# Designing a minibinder for a carrier domain-containing protein

The target is a carrier domain-containing protein from the PVC group.

Target sequence: MDENIEQQIKEMIVERLFLKIKPQDMENDKGLIDVYGIDSFNIMEIVVGLEELYGITIKPGEFKLSNFKTVGTIAEFVRSKKK

Starting binder sequence: MSEEELERIIKFIAALAKYALREAKKKGGKNDEWIRRLEDLLEDLESSEEGDEKLAREIADLVFEYLL

Backbone model:
């Protein structure tokens, strides 16, 4: 069912990457790279963080930058993996 | 970040890089310099006894050049 996945992802990103914003101030549809200045290595940190947070495995062939552009697209990806 | 977290990140980066190499080679020989450089970086990373964050960051950047 619908969990508060978007908020959980925001909290993980802010904490793991030491961003100087509150998780509640991240927007679901804003670009992580373009708006929040997240770089290539930070995206990899997010991948590992998602695996830990949700107990999932993200295979290299499943990694698509379009799925990691925003909190919203990451949440959609996570929901699809949890089914 | 802990050493265990860094190791997991490095493992994912290496796996992604190897996947990207396989995909680039399937497309037929137009990125030979990129392939060589990534192979060299991966070799250096795999011979490292410690989690080499700097090297992992270089590999991640290079992989993103290909993906973007």
């Amino acid at each position: 069912m619908d969990e508060n996945i978007e908020q959980q992802i925001k909290e993980m990103i802010v904490e793991r990457l030491f961003l100087k914003i509150k998780p509640q101030d991240m927007e679901n549809d804003k670009g992580l790279i373009d708006v929040y200045g997240i770089d290539s290595f930070n995206i990899m940190e997010i991948v590992v963080g998602l695996e830990e947070l949700y107990g999932i495995t993200i295979k290299p062939g499943e990694f698509k930058l379009s799925n990691f552009k925003t909190v919203g697209t990451i949440a959609e990806f996570v929901r699809s993996k949890k089914k | 970040m802990s050493e265990e977290e860094l190791e997991r990140i490095i493992k994912f980066i290496a796996a992604l890089a190897k996947y990207a190499l396989r995909e680039a080679k399937k497309k037929g020989g137009k990125n030979d310099e990129w392939i060589r450089r990534l192979e060299d970086l991966l070799e250096d990373l795999e011979s490292s006894e410690e989690g080499d964050e700097k090297l992992a960051r270089e590999i991640a950047d290079l992989v993103f050049e290909y993906l973007l």

Every structure here is computed, and every binding outcome is inferred from those models rather than measured.

## The binder's first helix and the target's Phe41 to Glu52 surface

Is p.Arg8Met + p.Ala56Tyr a favourable change to the starting binder? No, it is predicted to be strongly unfavourable, so the starting design remains the current lead. Binder Arg8 lies against target Val48 and forms salt bridges with Glu51 and Glu52, while binder Ala56 grazes target Phe41. The variant cannot be placed reliably on the target, so its contacts cannot show which mutation is responsible.

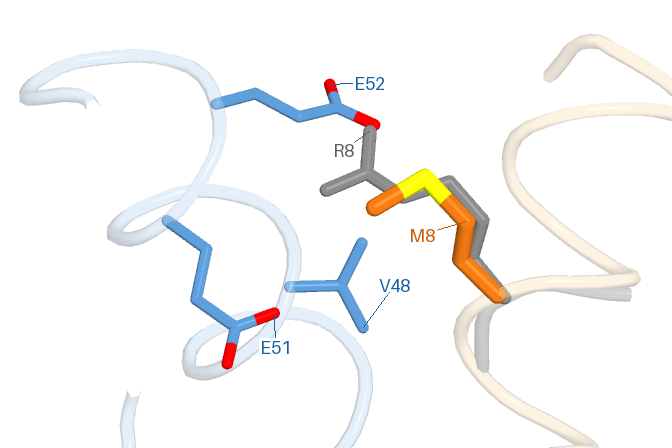
Binder p.Arg8Met, with the old side chain in gray, the new one in orange, and target Val48, Glu51 and Glu52 in blue. The close-ups each come from a single predicted structure, whose polar contacts are dashed; the text counts only contacts that most of the models share.

What is the call on p.Ile13Lys + p.Leu16Ile: keep, cut or indifferent? Cut; predicted binding worsens greatly. Binder Ile13 rests on target Phe41 and Met44, and binder Leu16 on target Met44, Pro60 and Phe63. No dependable complex emerges for the variant. A charge on this nonpolar patch could be costly, as could the altered branching at position 16.

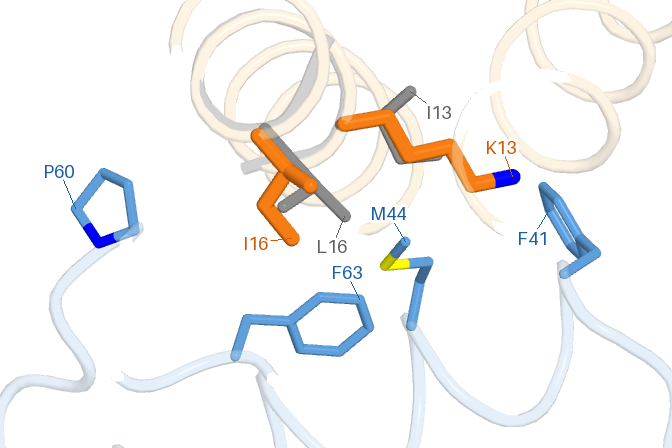
Binder p.Ile13Lys + p.Leu16Ile, with target Phe41, Met44, Pro60 and Phe63.

Is binding impaired by p.Ile9Val + p.Ile13Thr? Not at all; it is predicted to be enhanced, and this variant becomes the current lead. Binder Val9 keeps isoleucine's contacts with target Phe41, Glu45 and Val48 and adds Met44. Binder Thr13 holds target Met44 but releases Phe41. Elsewhere, binder Met1 reaches target Glu45, and binder Arg8 loses its bridge to target Glu51. Smaller side chains may let the helix settle more comfortably, though neither mutation is tested alone.

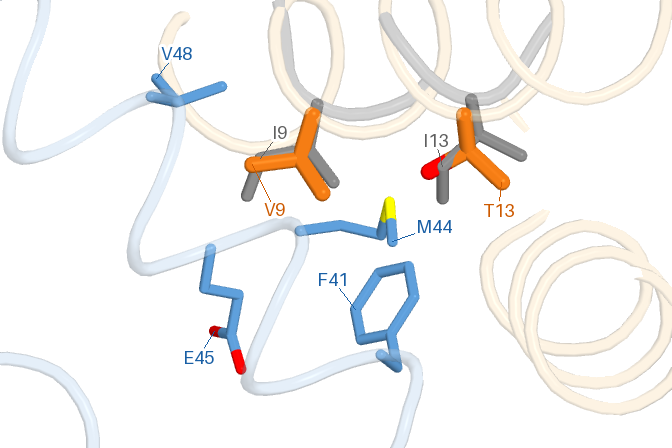
Binder p.Ile9Val + p.Ile13Thr, with target Phe41, Met44, Glu45 and Val48.

Does p.Arg8Glu + p.Ala60Pro improve binding to the target? No, it makes modelled binding far worse, leaving no trustworthy bound arrangement. In the current lead, binder Arg8 pairs with target Glu52, and binder Ala60 sits against target Ser40 and Phe41. Glutamate may be repelled by Glu52, and proline, which cannot donate a backbone hydrogen bond, may distort the third helix.

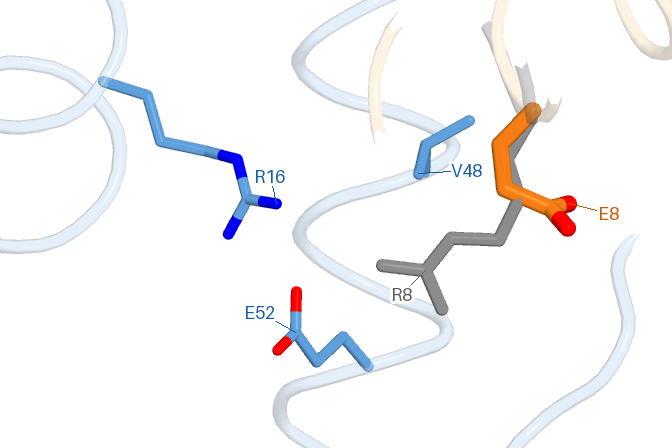
Binder p.Arg8Glu, with the variant overlaid on the earlier design's pose, beside target Arg16, Val48 and Glu52.

Could you say whether p.Glu5Val + p.Arg8Ala + p.Val9Met is favourable? It is very unfavourable in the prediction. Binder positions 5 and 8 give up salt bridges to target Arg16 and Glu52 respectively; Val5 only skims the surface, and Ala8 meets target Val48. Binder Met9 and Thr13 are both out of contact with target Met44, suggesting that the longer side chain at position 9 may unsettle the fit.

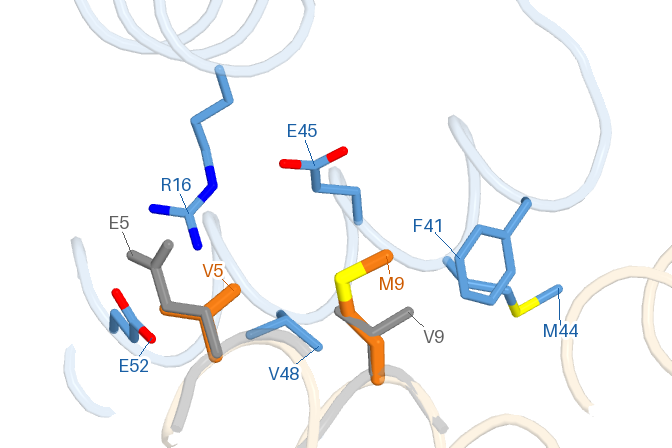
Binder p.Glu5Val + p.Val9Met, with target Arg16, Phe41, Met44, Val48 and Glu52.

Keep, cut or indifferent for p.Glu5Met + p.Arg57Leu? Cut; computed binding worsens. Binder Met5 exchanges a salt bridge to target Arg16 for contact with Val48. Binder Leu57 still covers target Phe41 but cannot pair with Asp39 as arginine does. The lost charge pairs may explain the decline, even though binder Arg8 regains target Glu51.

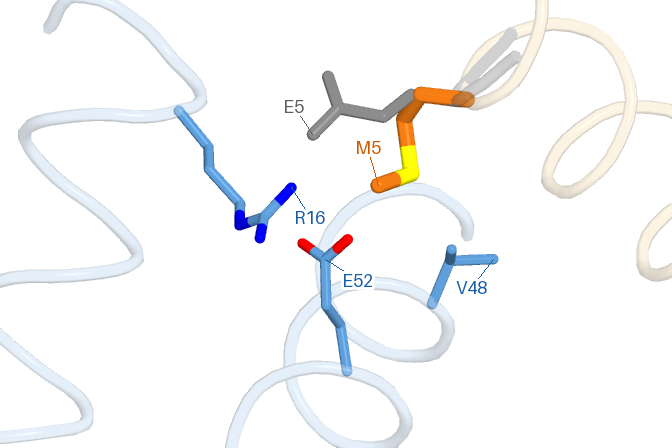
Binder p.Glu5Met, with target Arg16, Val48 and Glu52.

Is binding impaired by p.Glu5Trp + p.Leu16Ser? Yes, it is predicted to suffer. Binder Trp5 replaces a salt bridge with broad contact across target Arg16, Glu45, Val48, Gly49 and Glu52. Binder Ser16 scarcely reaches target Met44, Pro60 and Phe63, which leucine covers, and other contacts around Met44 rearrange. Extra surface at the edge seems not to repay the loss of nonpolar packing.

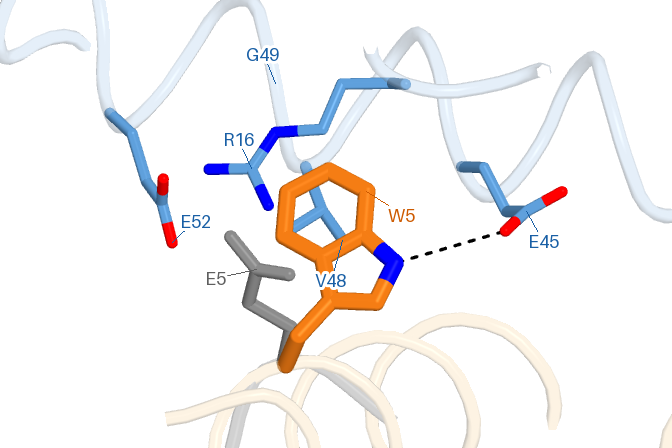
Binder p.Glu5Trp, with target Arg16, Glu45, Val48, Gly49 and Glu52.

## The third helix and the binder's termini

Does p.Glu5Asp + p.Thr13Ile + p.Arg57Tyr improve binding? No, predicted binding is much worse. Binder Asp5 preserves the bridge to target Arg16, and binder Ile13 regains target Phe41. Binder Tyr57 stays on that ring but loses the bridge to target Asp39, while binder Met1 joins the ring and Glu53 leaves it. Crowding around Phe41 and the missing charge pair are both plausible causes.

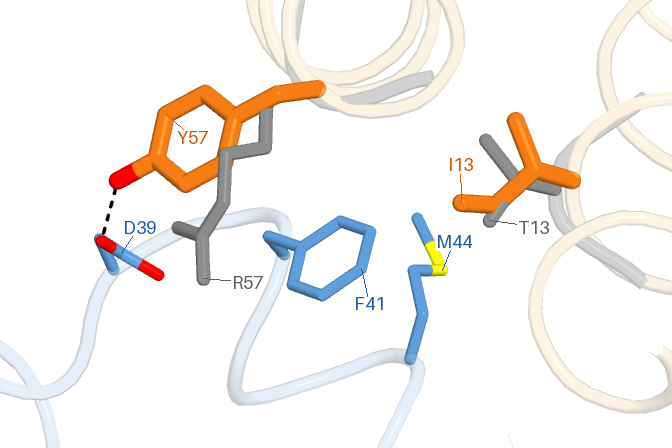
Binder p.Thr13Ile + p.Arg57Tyr, with target Asp39, Phe41 and Met44.

Would p.Ala15Thr + p.Leu67Ala be a favourable change? No, it is modelled as unfavourable. Binder Thr15 makes fuller contact with target Pro60 than alanine does, but binder Ala67 loses leucine's hold on target Phe63 and Leu65. Binder Thr13 also leaves target Met44 as Ala60 reaches it. Uncovering nonpolar surface at position 67 probably outweighs the gains.

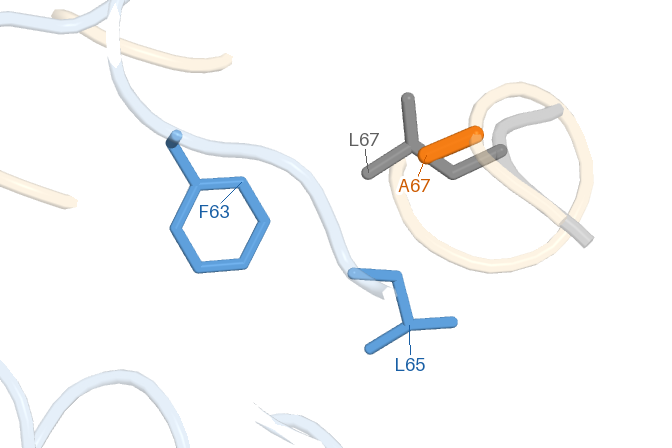
Binder p.Leu67Ala, with target Phe63 and Leu65.

What is the call on p.Ala15Ser + p.Leu68Gln: keep, cut or indifferent? Keep; predicted binding improves, and both mutations enter the current lead. Binder Ser15 brushes target Pro60 just as alanine does, while terminal Gln68 has less contact with target Leu65 than leucine has. The contacts do not explain the gain, but they suggest that these peripheral positions accept uncharged polar residues.

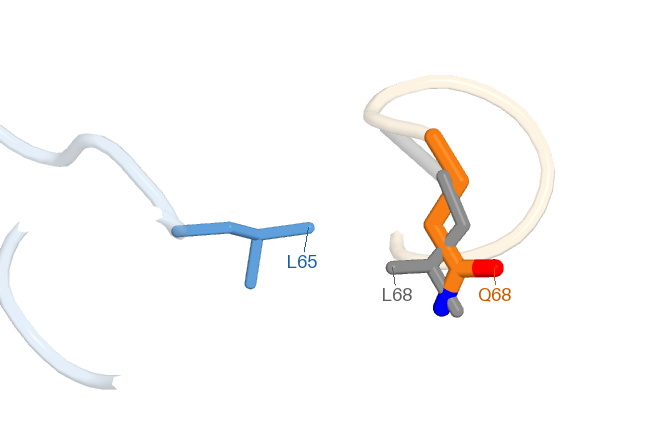
Binder p.Leu68Gln, with target Leu65.

Is binding impaired by p.Met1Ile + p.Thr13Val + p.Ser15Pro? Yes, severely, according to the prediction. Binder Ile1 keeps target Glu45 and adds Phe41, binder Val13 retains target Met44, and binder Pro15 stays at the fringe of target Pro60. However, binder Val9 loses target Met44 and binder Glu53 loses target Phe41. Proline within the first helix is a likely cause, although it is not isolated.

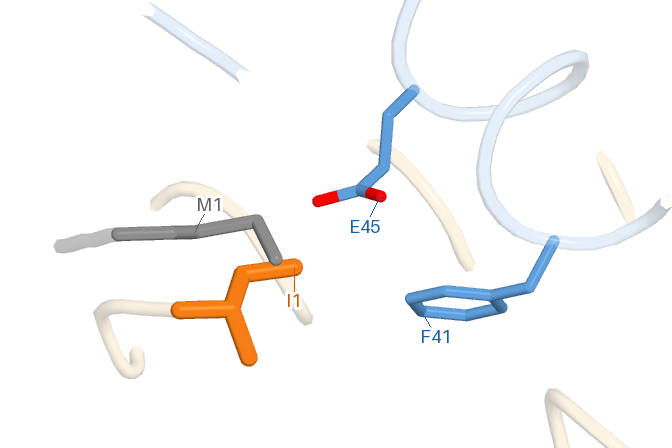
Binder p.Met1Ile, with target Phe41 and Glu45.

Does p.Leu45Val + p.Ala60Ser improve binding? No, it is predicted to be roughly neutral, and the current lead stands. Binder position 45, in the second helix, has no consistent target contact with either side chain. Where alanine simply rests on target Ser40 and Phe41, binder Ser60 hydrogen-bonds to Ser40 and the Phe41 backbone. These bonds may only repay the cost of removing water from the hydroxyl.

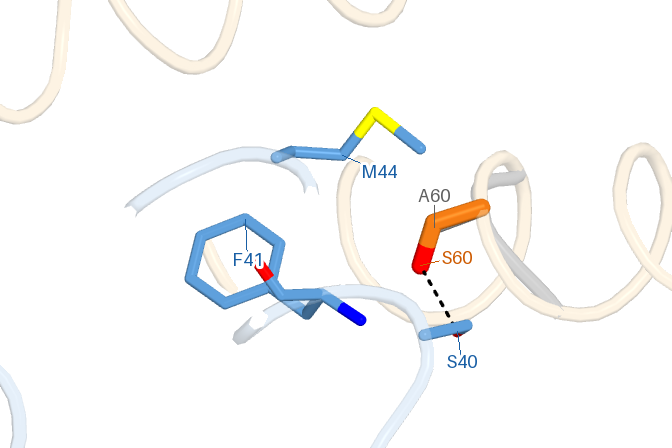
Binder p.Ala60Ser, with target Ser40, Phe41 and Met44.

## The nonpolar patch around target Met44 and Phe63

Is p.Arg8Tyr + p.Phe12Met + p.Ala60Ser favourable for binding? No, the computed effect is strongly unfavourable. Binder Tyr8 trades the bridge to target Glu52 for Val48 contact and a hydrogen bond to Glu51, and binder Ser60 bonds to target Ser40. Binder Met12 keeps phenylalanine's target partners, Met44, Val47 and Phe63, and adds Val48. Yet binder Val9, Phe64 and Leu67 lose target Met44, Phe63 and Leu65 respectively. A flexible chain may support the surrounding packing less well than a ring.

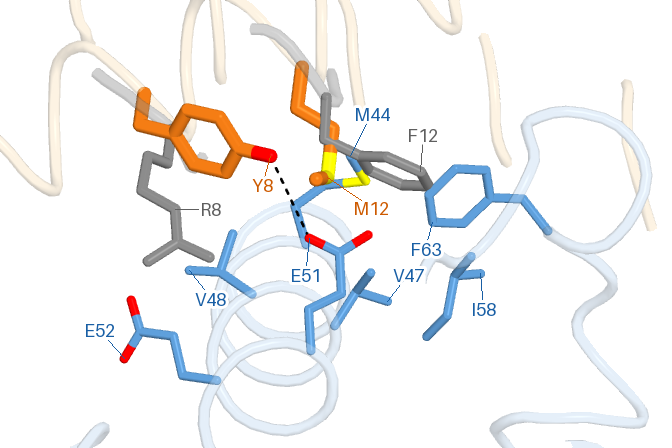
Binder p.Arg8Tyr + p.Phe12Met, with target Met44, Val47, Val48, Glu51, Glu52 and Phe63.

Keep, cut or indifferent for p.Phe12Val + p.Ser15Asp + p.Glu53Leu? Cut; expected binding falls sharply. Binder Val12 touches target Val48 and Phe63 but misses Met44 and Val47, and binder Leu67 comes away from target Phe63 and Leu65. Binder Asp15 still grazes target Pro60, and binder Leu53 still meets target Phe41. The shortened side chain at position 12 is therefore the leading suspect.

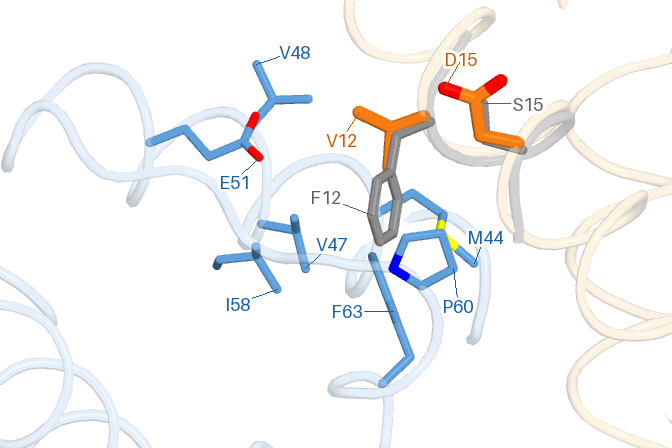
Binder p.Phe12Val + p.Ser15Asp, with target Met44, Val47, Val48, Pro60 and Phe63.

Is binding impaired by p.Arg8Ser + p.Phe12Met + p.Arg57Gln? Yes, the predicted loss is large. Binder Met12 now lies on target Val47 and Val48, away from Met44 and Phe63. Binder Ser8 and Gln57 lack the bridges to target Glu52 and Asp39, and binder Ala60 leaves target Phe41 while Gln57 stays on it. This fits a preference for Phe12 and Arg57 without separating their contributions.

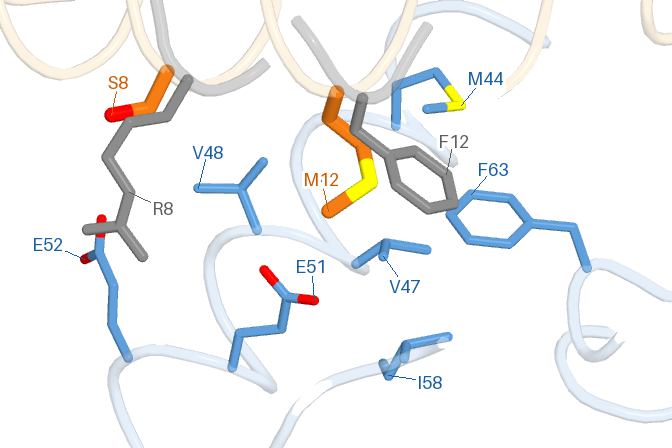
Binder p.Arg8Ser + p.Phe12Met, with target Met44, Val47, Val48, Glu52 and Phe63.

Does p.Leu6Phe + p.Leu16Phe + p.Phe64Val improve binding? No, it makes modelled binding far worse. Binder positions 6 and 16 keep their partners, with Phe6 still hardly reaching target Phe41. Binder Val64 retains target Ser40 and Leu65 but loses Ile43, Met44 and Phe63, and the backbone hydrogen bond between binder Asp61 and target Ser40 disappears. Valine appears too small for this site, although extra bulk at position 16 could also contribute.

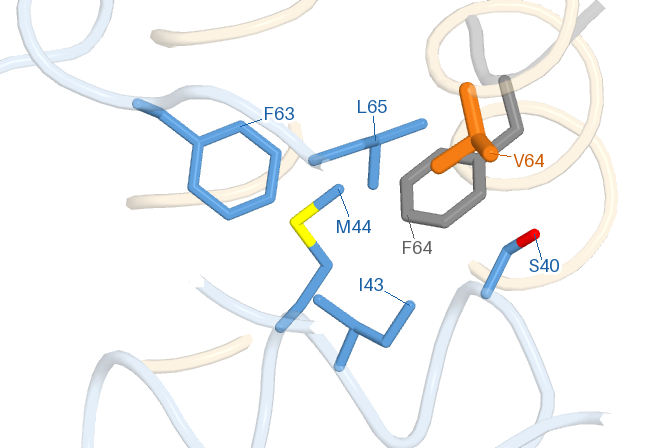
Binder p.Phe64Val, with target Ser40, Ile43, Met44, Phe63 and Leu65.

## The charged edge and the rim of target Phe41

Could you say whether p.Glu5Arg + p.Arg8Gly + p.Gly51Pro is favourable? Yes, it is predicted to be favourable, and the variant becomes the current lead. Binder Glu5 sits near the like charge of target Glu52; Arg5 instead pairs with target Glu15 and lies against Arg16, despite their shared positive charge. Binder Gly8 gives up the bridge to target Glu52 and only skims Val48. Binder position 51 has no stable target contact before or after. The new charge pair may help, as may proline stiffening a loop.

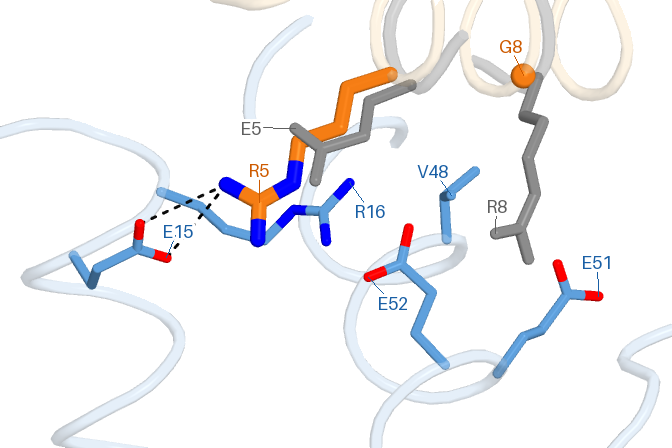
Binder p.Glu5Arg + p.Arg8Gly, with target Glu15, Arg16, Val48, Glu51 and Glu52.

What is the call on p.Gly8Arg + p.Ala60Ser: keep, cut or indifferent? Indifferent; predicted binding is about flat, and neither mutation is carried forward. Binder Arg8 leans on target Val48 and restores the Glu52 bridge, while binder Ser60 adds hydrogen bonds to target Ser40 and the Phe41 backbone. Since Ser60 also appears in the earlier neutral variant, the bridge from position 8 seems to add little here.

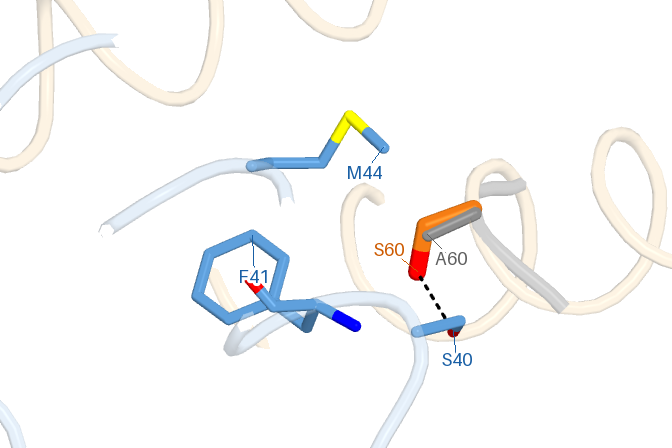
Binder p.Ala60Ser, with target Ser40, Phe41 and Met44.

Is binding impaired by p.Glu53Asp + p.Gln68Gly? Yes, it is computed to weaken. Binder Asp53 keeps glutamate's charge but, being one carbon shorter, no longer reaches target Phe41. Binder Gly68 remains as marginal to target Leu65 as glutamine is. Reach at position 53 may matter, though a more flexible terminus could share the blame.

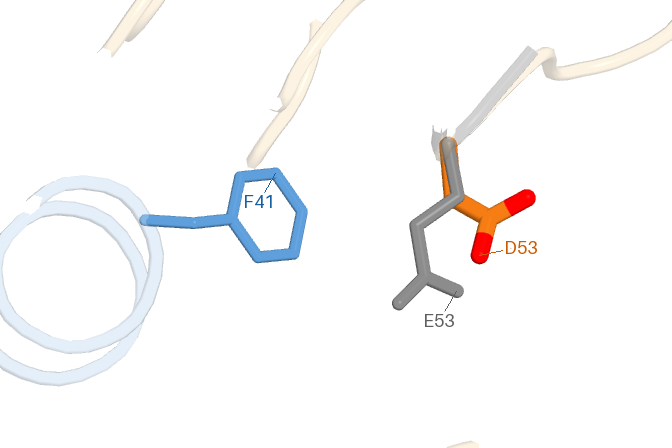
Binder p.Glu53Asp, with target Phe41.

## The whole interface

The best design overall carries p.Glu5Arg + p.Arg8Gly + p.Ile9Val + p.Ile13Thr + p.Ala15Ser + p.Gly51Pro + p.Leu68Gln, and is predicted to bind far better than the starting binder.

Its sequence: MSEERLEGVIKFTASLAKYALREAKKKGGKNDEWIRRLEDLLEDLESSEEPDEKLAREIADLVFEYLQ

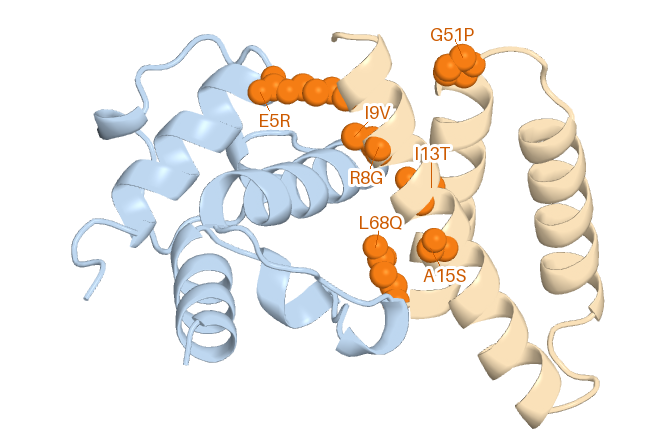
The final complex, with the target in pale blue, the binder in pale orange, and side chains that differ from the start as orange spheres.

Because mutations are always tested in groups, preferences at single positions remain inferences. Above all, the predictions favour nonpolar cover for target Met44, Phe63 and their neighbours, supplied by the binder's aromatic Phe12 and Phe64 together with Leu16 and Leu67. Beside these, the smaller pair Val9 and Thr13 is preferred to the original isoleucines. Binder Tyr19 covers target Pro60 and Gly61, and binder Asp61 hydrogen-bonds to target Ser40, but neither is varied.

Around target Phe41, the models favour glutamate at binder position 53, a small alanine or serine at 60, and arginine at 57, which both touches the ring and pairs with target Asp39. At the charged edge, they favour binder Arg5 facing target Glu15, in combination with Gly8 and the loop residue Pro51. A salt bridge from binder position 8 appears optional, and positions 15 and 68 accept uncharged polar side chains.

The predictions disfavour variants that shrink the binder's central nonpolar residues, replace Arg57, shorten Glu53, put lysine at position 13 or introduce proline within a contacting helix. Added hydrogen bonds or wider contact at the edge do not in themselves mean better predicted binding.